# Shaping a minibinder against carbon monoxide dehydrogenase

The target, carbon monoxide dehydrogenase from Pseudomonadota (possibly a single domain): MELQDEIRINAPRERVYAALNDPEILKEAIPGCEEITKTTDTDLEAKVSLKVGPVKAKFNGKVKLDPSQAPERFSLTGEGTGGPAGFAKGGADVELEEDGDATILRYTAKADIGGKLAQLGSRLITGTAKKLAGTFFTRFAAAVEDADAKT

The starting 66-residue minibinder: QMSSLQYAFAFLFLQLFRFGPVLAAALDNINDDEDEEEREEFLERILERIVDIQEKNFDDFIRRLQ

The two are predicted to dock like this:
Amino acid sequence: MELQDEIRINAPRERVYAALNDPEILKEAIPGCEEITKTTDTDLEAKVSLKVGPVKAKFNGKVKLDPSQAPERFSLTGEGTGGPAGFAKGGADVELEEDGDATILRYTAKADIGGKLAQLGSRLITGTAKKLAGTFFTRFAAAVEDADAKT
Amino acid sequence: QMSSLQYAFAFLFLQLFRFGPVLAAALDNINDDEDEEEREEFLERILERIVDIQEKNFDDFIRRLQ
């Protein structure tokens, strides 16, 4: 599975990138998140239980960030397991280009999905992931633009 | 030192990848005597609920960044 997108955000790159150092935001924002552990400054582990209708599942995830070339670019790698149900591995490469007073956010995301999920075909999963990422970054951009307008 | 954008990508990764176990568990709940068309419709309904849940979670996460 591969996704790529480009989003213009009407705010300076330093506003888009802005520093934050509170992993509790992830625990509070992910329903069913039982545990978030910052194992290093750039590494996170998560345990999540969730229920969708009659379906229950547990998820264990690890995320590693490489900020060495921030704010111009950074990368993320991650993996997750749901026990015998399957596993996922993936990553994203992110670039921030200045465009006057605005920022062009570009990313490429890749994921390898195994187990029973490989049998579903990638069309539904990829289309769903693309829709959710697009919605998310549209809302993220709007929030950053609102914060920037107050300065 | 993680940025708001790095937390955003970490959040999105964790939100999207927790789909996998839910979808796999949904496959285990399907009766053996249902045809593939009924199975696909069930999975699409589960996906729609996942999308609805995740879009609501996006607003909560973004509010907390501010």

The site combined target helices, strands and loops, with hydrophobic residues such as F59, F74, F136 and F140 alongside charged ones such as D22, E28 and R139. The binder met it with two helices. All structures and binding outcomes here are computational predictions, and none came from an assay.

Each round made a few swaps in the template, the best binder so far, and was judged against it. Because swaps came together, their individual effects can only be inferred.

## The second helix and the N-terminal loop

In round 1, R49->I, E55->Q and D59->E together appeared neutral for predicted binding. Binder Q55 lost the backbone hydrogen bond to target R139, but E59 preserved the salt bridge to that arginine, and I49 settled against target V52. The starting design remained the template.

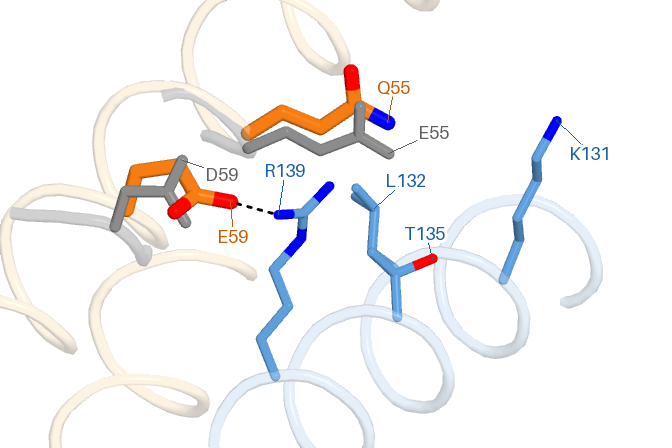
E55->Q and D59->E near target T135 and R139, with old side chains in gray, new ones in orange and target residues in blue. Dashes in these pictures mark polar contacts in a single prediction; the text counts only contacts that most of the models share.

Round 2 tried A25->P and E55->K: essentially no change in predicted binding. The proline met target A85, while the lysine kept the glutamate's contacts with target T135 and R139. A backbone hydrogen bond needs no particular side-chain charge, which may explain the tolerance. Neither swap was kept.

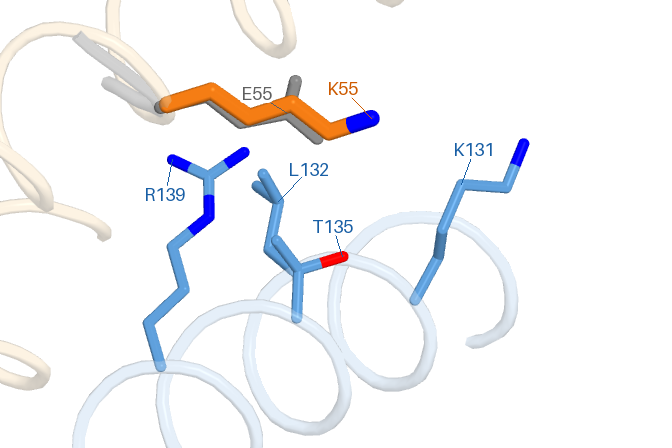
E55->K beside target L132, T135 and R139.

Round 3 put M2->V, E44->D and E55->R on the binder: predicted binding fell, and the template stood. The smaller valine lost target L44, and the aspartate no longer reached target L124. The arginine brought positive charge close to target R139, a possible repulsion not seen with lysine.

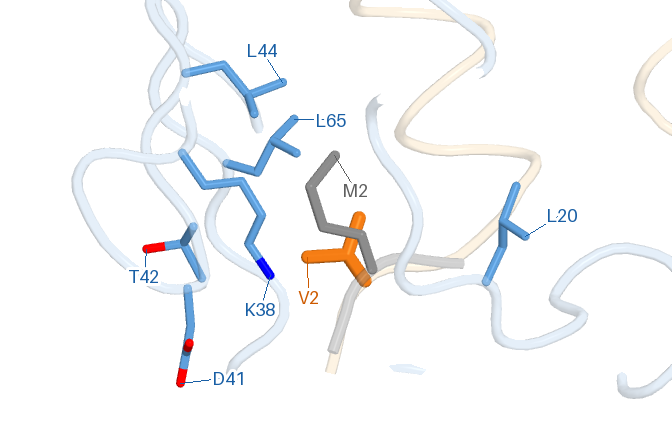
M2->V among target L20, L44 and L65.

In round 4, V51->D and E55->I were predicted to disfavor binding and were dropped. Binder D51 traded hydrophobic contact with target L132 for a salt bridge to target K131, while the isoleucine only grazed target R139. The new ion pair apparently did not repay the lost packing and hydrogen bond.

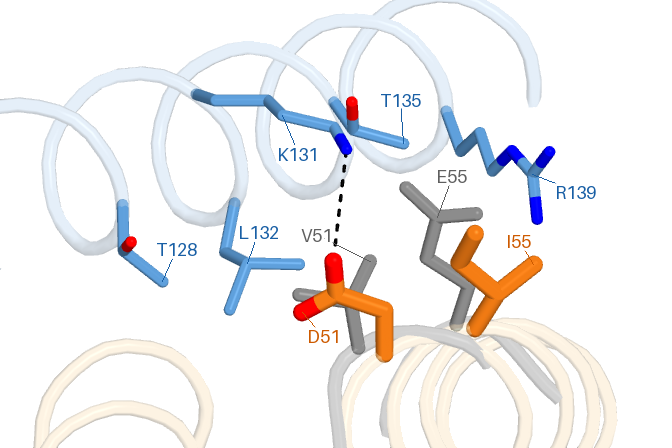
V51->D and E55->I near target K131, L132 and R139.

Round 5 tried M2->W and L65->M: a comparable binder in the prediction, so the template stayed. The tryptophan added target T42 and L76, plus a hydrogen bond to the backbone of target D41. At the binder's other end, M65 held target F140 but lost I25. Gain and loss may have cancelled.

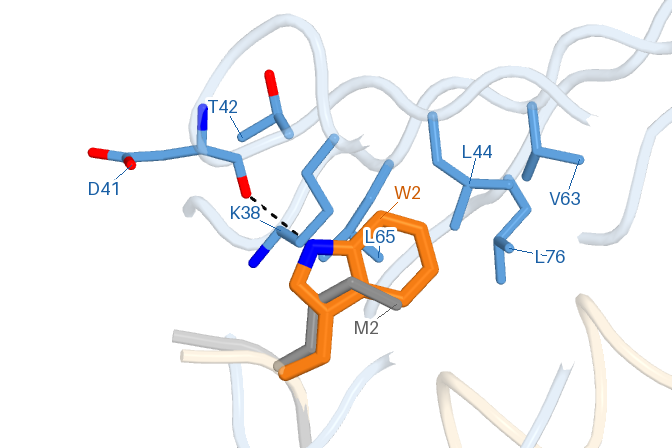
M2->W with target D41, T42, L44 and L76.

## Around the target's aromatic residues

Round 6 placed F11->L and F61->W on the binder: modelled binding went down, and both were discarded. The leucine lost the phenylalanine's contact with target F136. The tryptophan kept target I25, A29 and F136, though its bulk may have contributed to packing shifts along the binder's first helix.

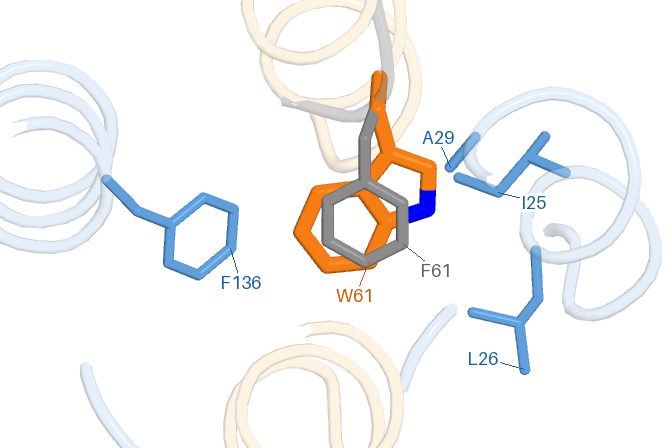
F61->W beside target I25, A29 and F136.

In round 7, L5->Q, L12->A and F61->I were predicted to disfavor binding strongly and were rejected. The variant could not be placed reliably, so its contacts are unknown. Binder L5 had nestled among target F74, L96, L105 and F140, while binder L12 and F61 had both touched target F136. Removing so much hydrophobic surface plausibly undermined the interface.

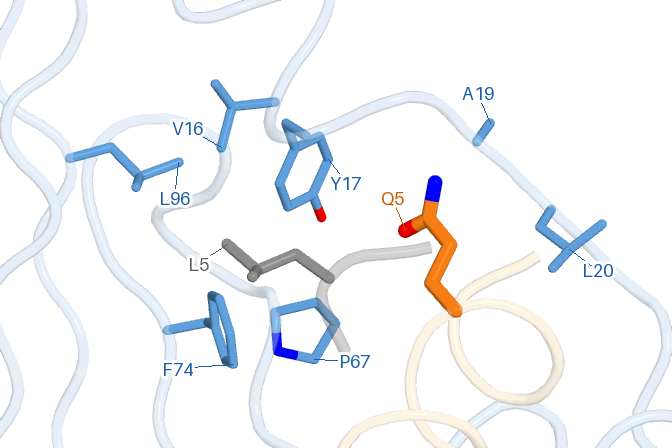
L5->Q overlaid on the template's pose, near target Y17, F74 and L96.

Round 8 tried L5->K, L23->F and L65->M: a far worse predicted binder, also rejected. Again no dependable pose emerged. Since binder M65 had been tolerated in round 5, suspicion fell on burying a charge at position 5, although the larger ring at 23 could also have mattered.

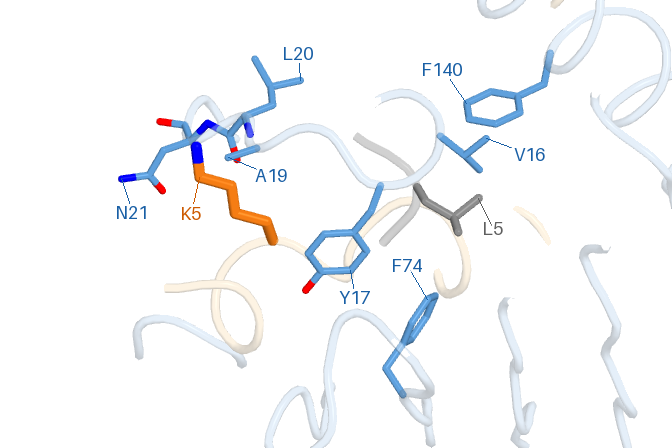
L5->K overlaid on the template's pose, near target Y17, F74 and F140.

## The target's D22 to A29 stretch and nearby contacts

Round 9 put Q6->E, I30->L and D60->T on the binder: predicted binding rose, and this became the template. The threonine rested on target A29, where the aspartate had only skimmed target E28 and A29. Removing negative charge beside that glutamate may have helped, and binder R64 also gained a salt bridge to target D22. Binder position 6 kept its partners, and position 30 still had no steady contact.

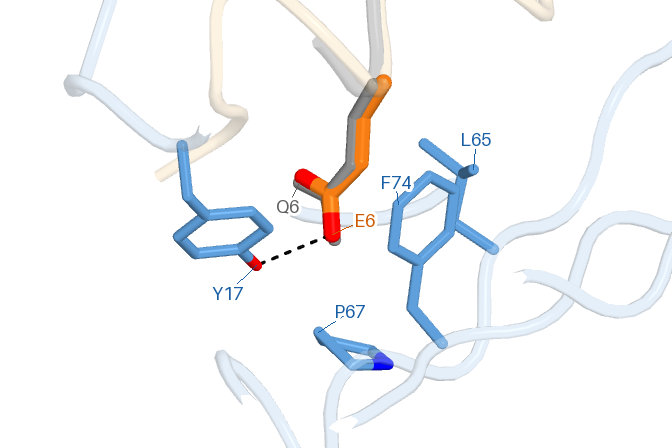
Q6->E beside target Y17, L65 and F74.

In round 10, T60->V and L65->Q appeared to weaken modelled binding and were set aside. The valine retained target A29, but the glutamine gave up the leucine's packing against target I25 and F140. That patch probably prefers a nonpolar partner, consistent with the earlier tolerance of methionine.

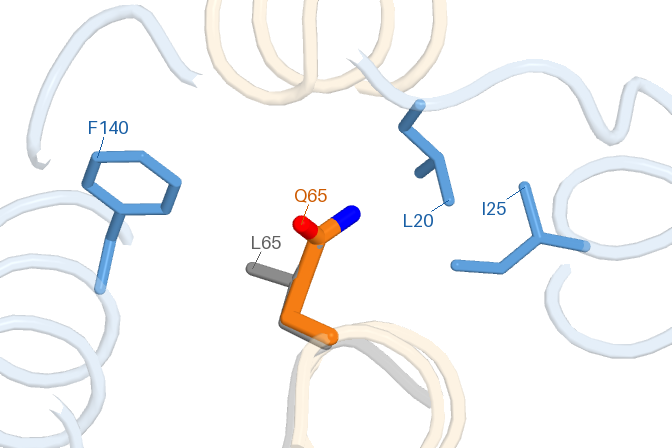
L65->Q near target L20, I25 and F140.

Round 11 tried Y7->Q and F61->H: a much poorer predicted binder, leaving the template unchanged. The tyrosine had spread across target L20, D22, P23, I25 and L26, whereas the glutamine held only L20. The histidine lost target I25 and F136 while picking up L26. Smaller, more polar side chains seemed unable to replace this aromatic cover.

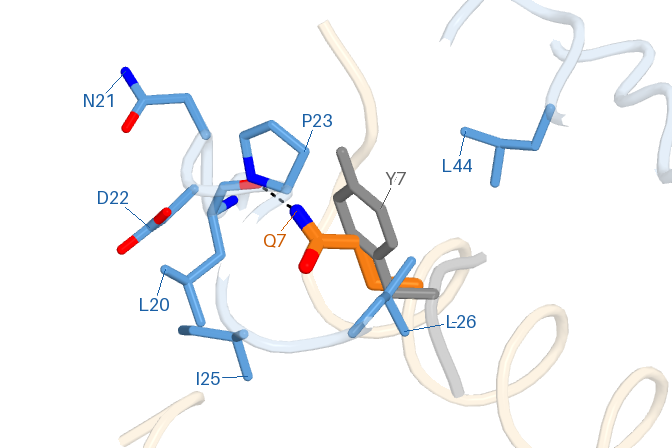
Y7->Q with target L20, P23, I25 and L26.

Round 12 brought E6->V, L16->V and F58->H to the binder: computed binding fell, and none was kept. Binder V6 could not hydrogen-bond to target Y17, binder V16 drew back from target L132, and the histidine lost target T135. Any of these losses could have contributed.

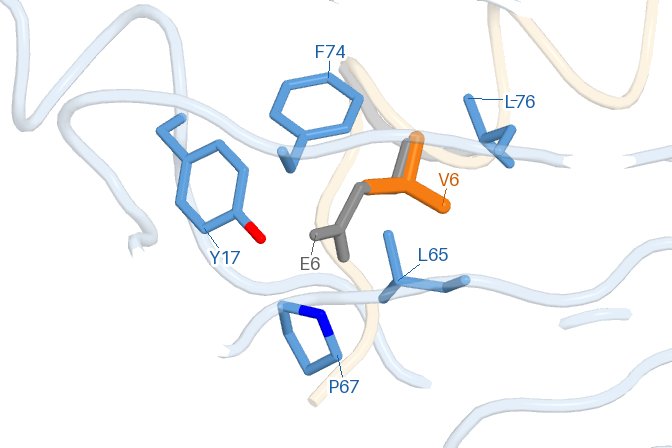
E6->V beside target Y17, L65 and F74.

In round 13, N57->Q, D59->A and R64->Y were predicted to disfavor binding and were dropped. The glutamine still touched target P31, but the other swaps removed salt bridges to target R139, D22 and E28. The tyrosine's hydrogen bond to target E28 was apparently an inadequate substitute for paired charges.

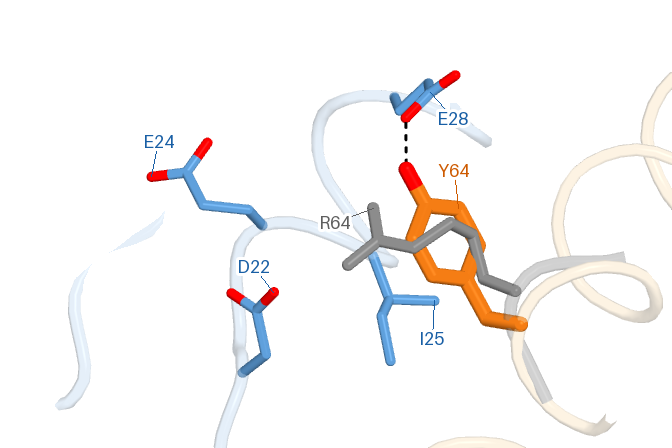
R64->Y near target D22, I25 and E28.

## Along the first helix

Round 14 tried A10->Y, Q15->I and L47->E: a far worse binder by prediction, so the template stood. There was no trustworthy pose to interpret. Tyrosine may have been too large for the space near target L44 and V63, or glutamate a poor replacement for the leucine against target L124 and T128.

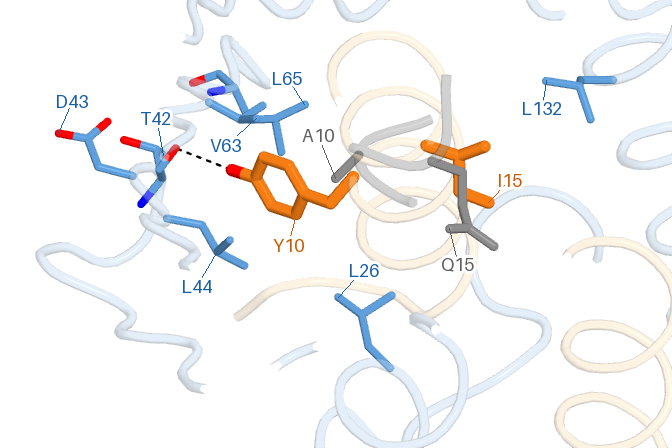
A10->Y and Q15->I with target L26, L44, V63 and L132.

Round 15 put L23->H and L43->M on the binder: predicted binding dropped, and both were discarded. The histidine kept target L117, hydrogen-bonded to its backbone and reached target I125, while the methionine let go of target L120. That loss, or the cost of burying a polar ring, may have outweighed the additions.

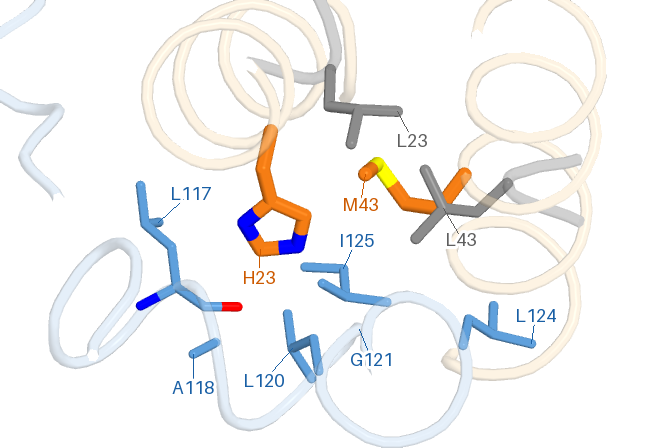
L23->H and L43->M near target L117, L120 and I125.

In round 16, R18->L and G20->V together were predicted to favor binding, and both entered the template. The glycine had scarcely reached target L117, but valine filled out against target G86, F87, I113 and L117. The leucine lay against target V48 and F59, replacing an arginine that had sat among target I30, L50 and F59. Filling a gap and removing a charge both plausibly suited these oily surroundings.

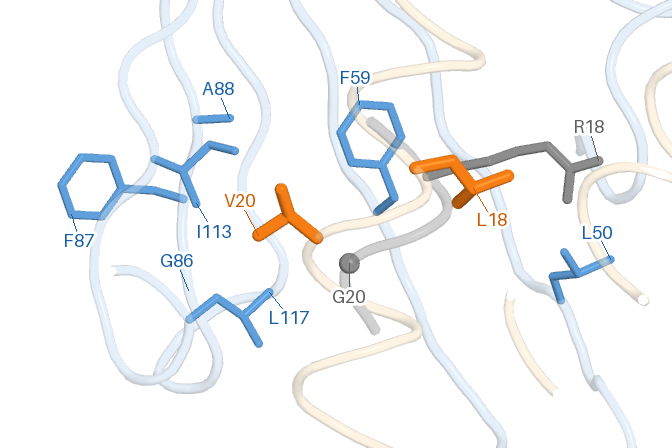
R18->L and G20->V among target F59, F87, I113 and L117.

Round 17 tried E6->Q and F11->Q: little change in expected binding, and no new template. Binder Q6 kept the hydrogen bond to target Y17, suggesting that the bond mattered more than the charge. Binder Q11 lost target A29 and F136 without evident cost. This hinted that tryptophan had been the problem in round 6, though the template had since changed.

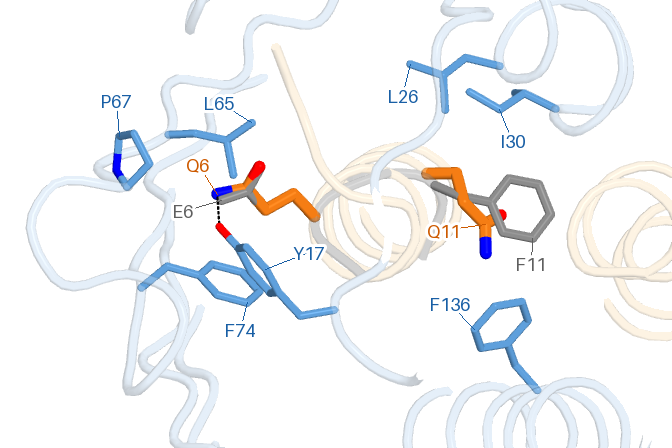
E6->Q and F11->Q with target Y17, L26, I30 and F136.

Round 18 placed F17->M and P21->A on the binder: modelled binding went up, and both were carried forward. The methionine kept target F59 and A88, exchanging E79 and K89 for G80, while the alanine only brushed target A57, the proline's former partner. These contacts do not clearly explain the gain. A flexible side chain, or removing proline from a helix, may have eased the fit.

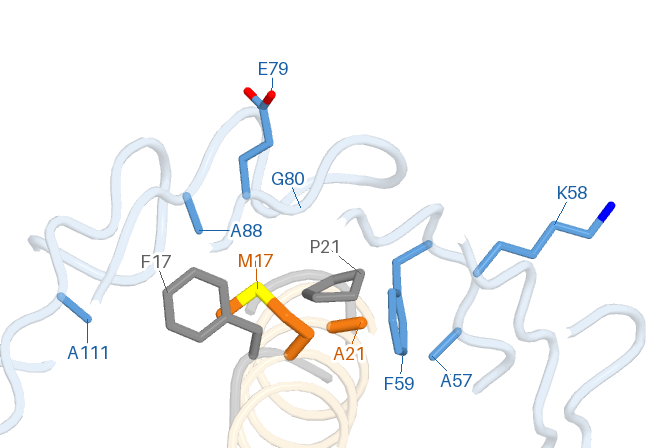
F17->M and P21->A near target A57, F59, G80 and A88.

In round 19, S4->K and F19->L appeared to strengthen predicted binding and were adopted. The lysine lost the serine's side-chain hydrogen bond to target A18 but kept the backbone one, and lay against target A18 and F140, probably using its hydrocarbon stem. The leucine retained target T128 and lost I125. Which swap helped remained unresolved.

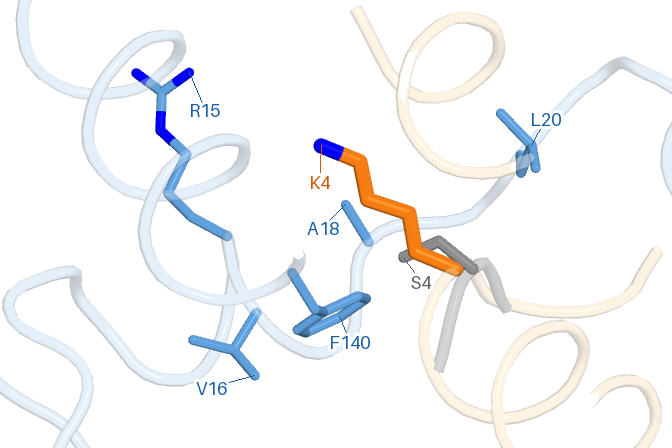
S4->K beside target A18, L20 and F140.

## The whole interface

The round 19 design was the best overall, predicted to bind far better than the start. It carried S4->K, Q6->E, F17->M, R18->L, F19->L, G20->V, P21->A, I30->L and D60->T.

Its sequence: QMSKLEYAFAFLFLQLMLLVAVLAAALDNLNDDEDEEEREEFLERILERIVDIQEKNFDTFIRRLQ

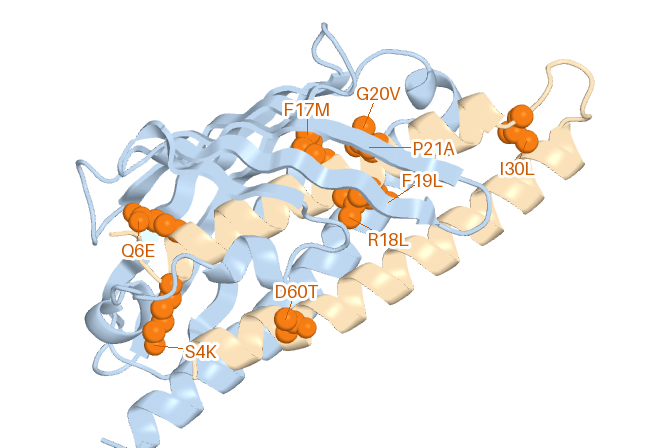
The final complex, with the target in pale blue, the binder in pale orange and side chains that differ from the start as orange spheres.

The predictions favored a broad hydrophobic face. On the binder's first helix, L5, F9 and L12 met the target's aromatic cluster, while binder Y7 covered target L20, I25 and L26. On the second, F58, F61, I62 and L65 lined the region around target F136 and F140. Near target F59 and L117, the favored combination was binder M17, L18, V20 and A21, all nonpolar and modest in size.

Around that face, the predictions favored a hydrogen-bonding side chain at binder position 6 for target Y17, an acid at 59 for target R139, an uncharged threonine at 60, and arginine at 64 near target D22 and E28. They disfavored variants that put polar residues at binder positions 5, 47 or 65, gave up the aromatic pair Y7 and F61, added bulk at 10 or removed the salt bridges, though each of those changes came with other swaps.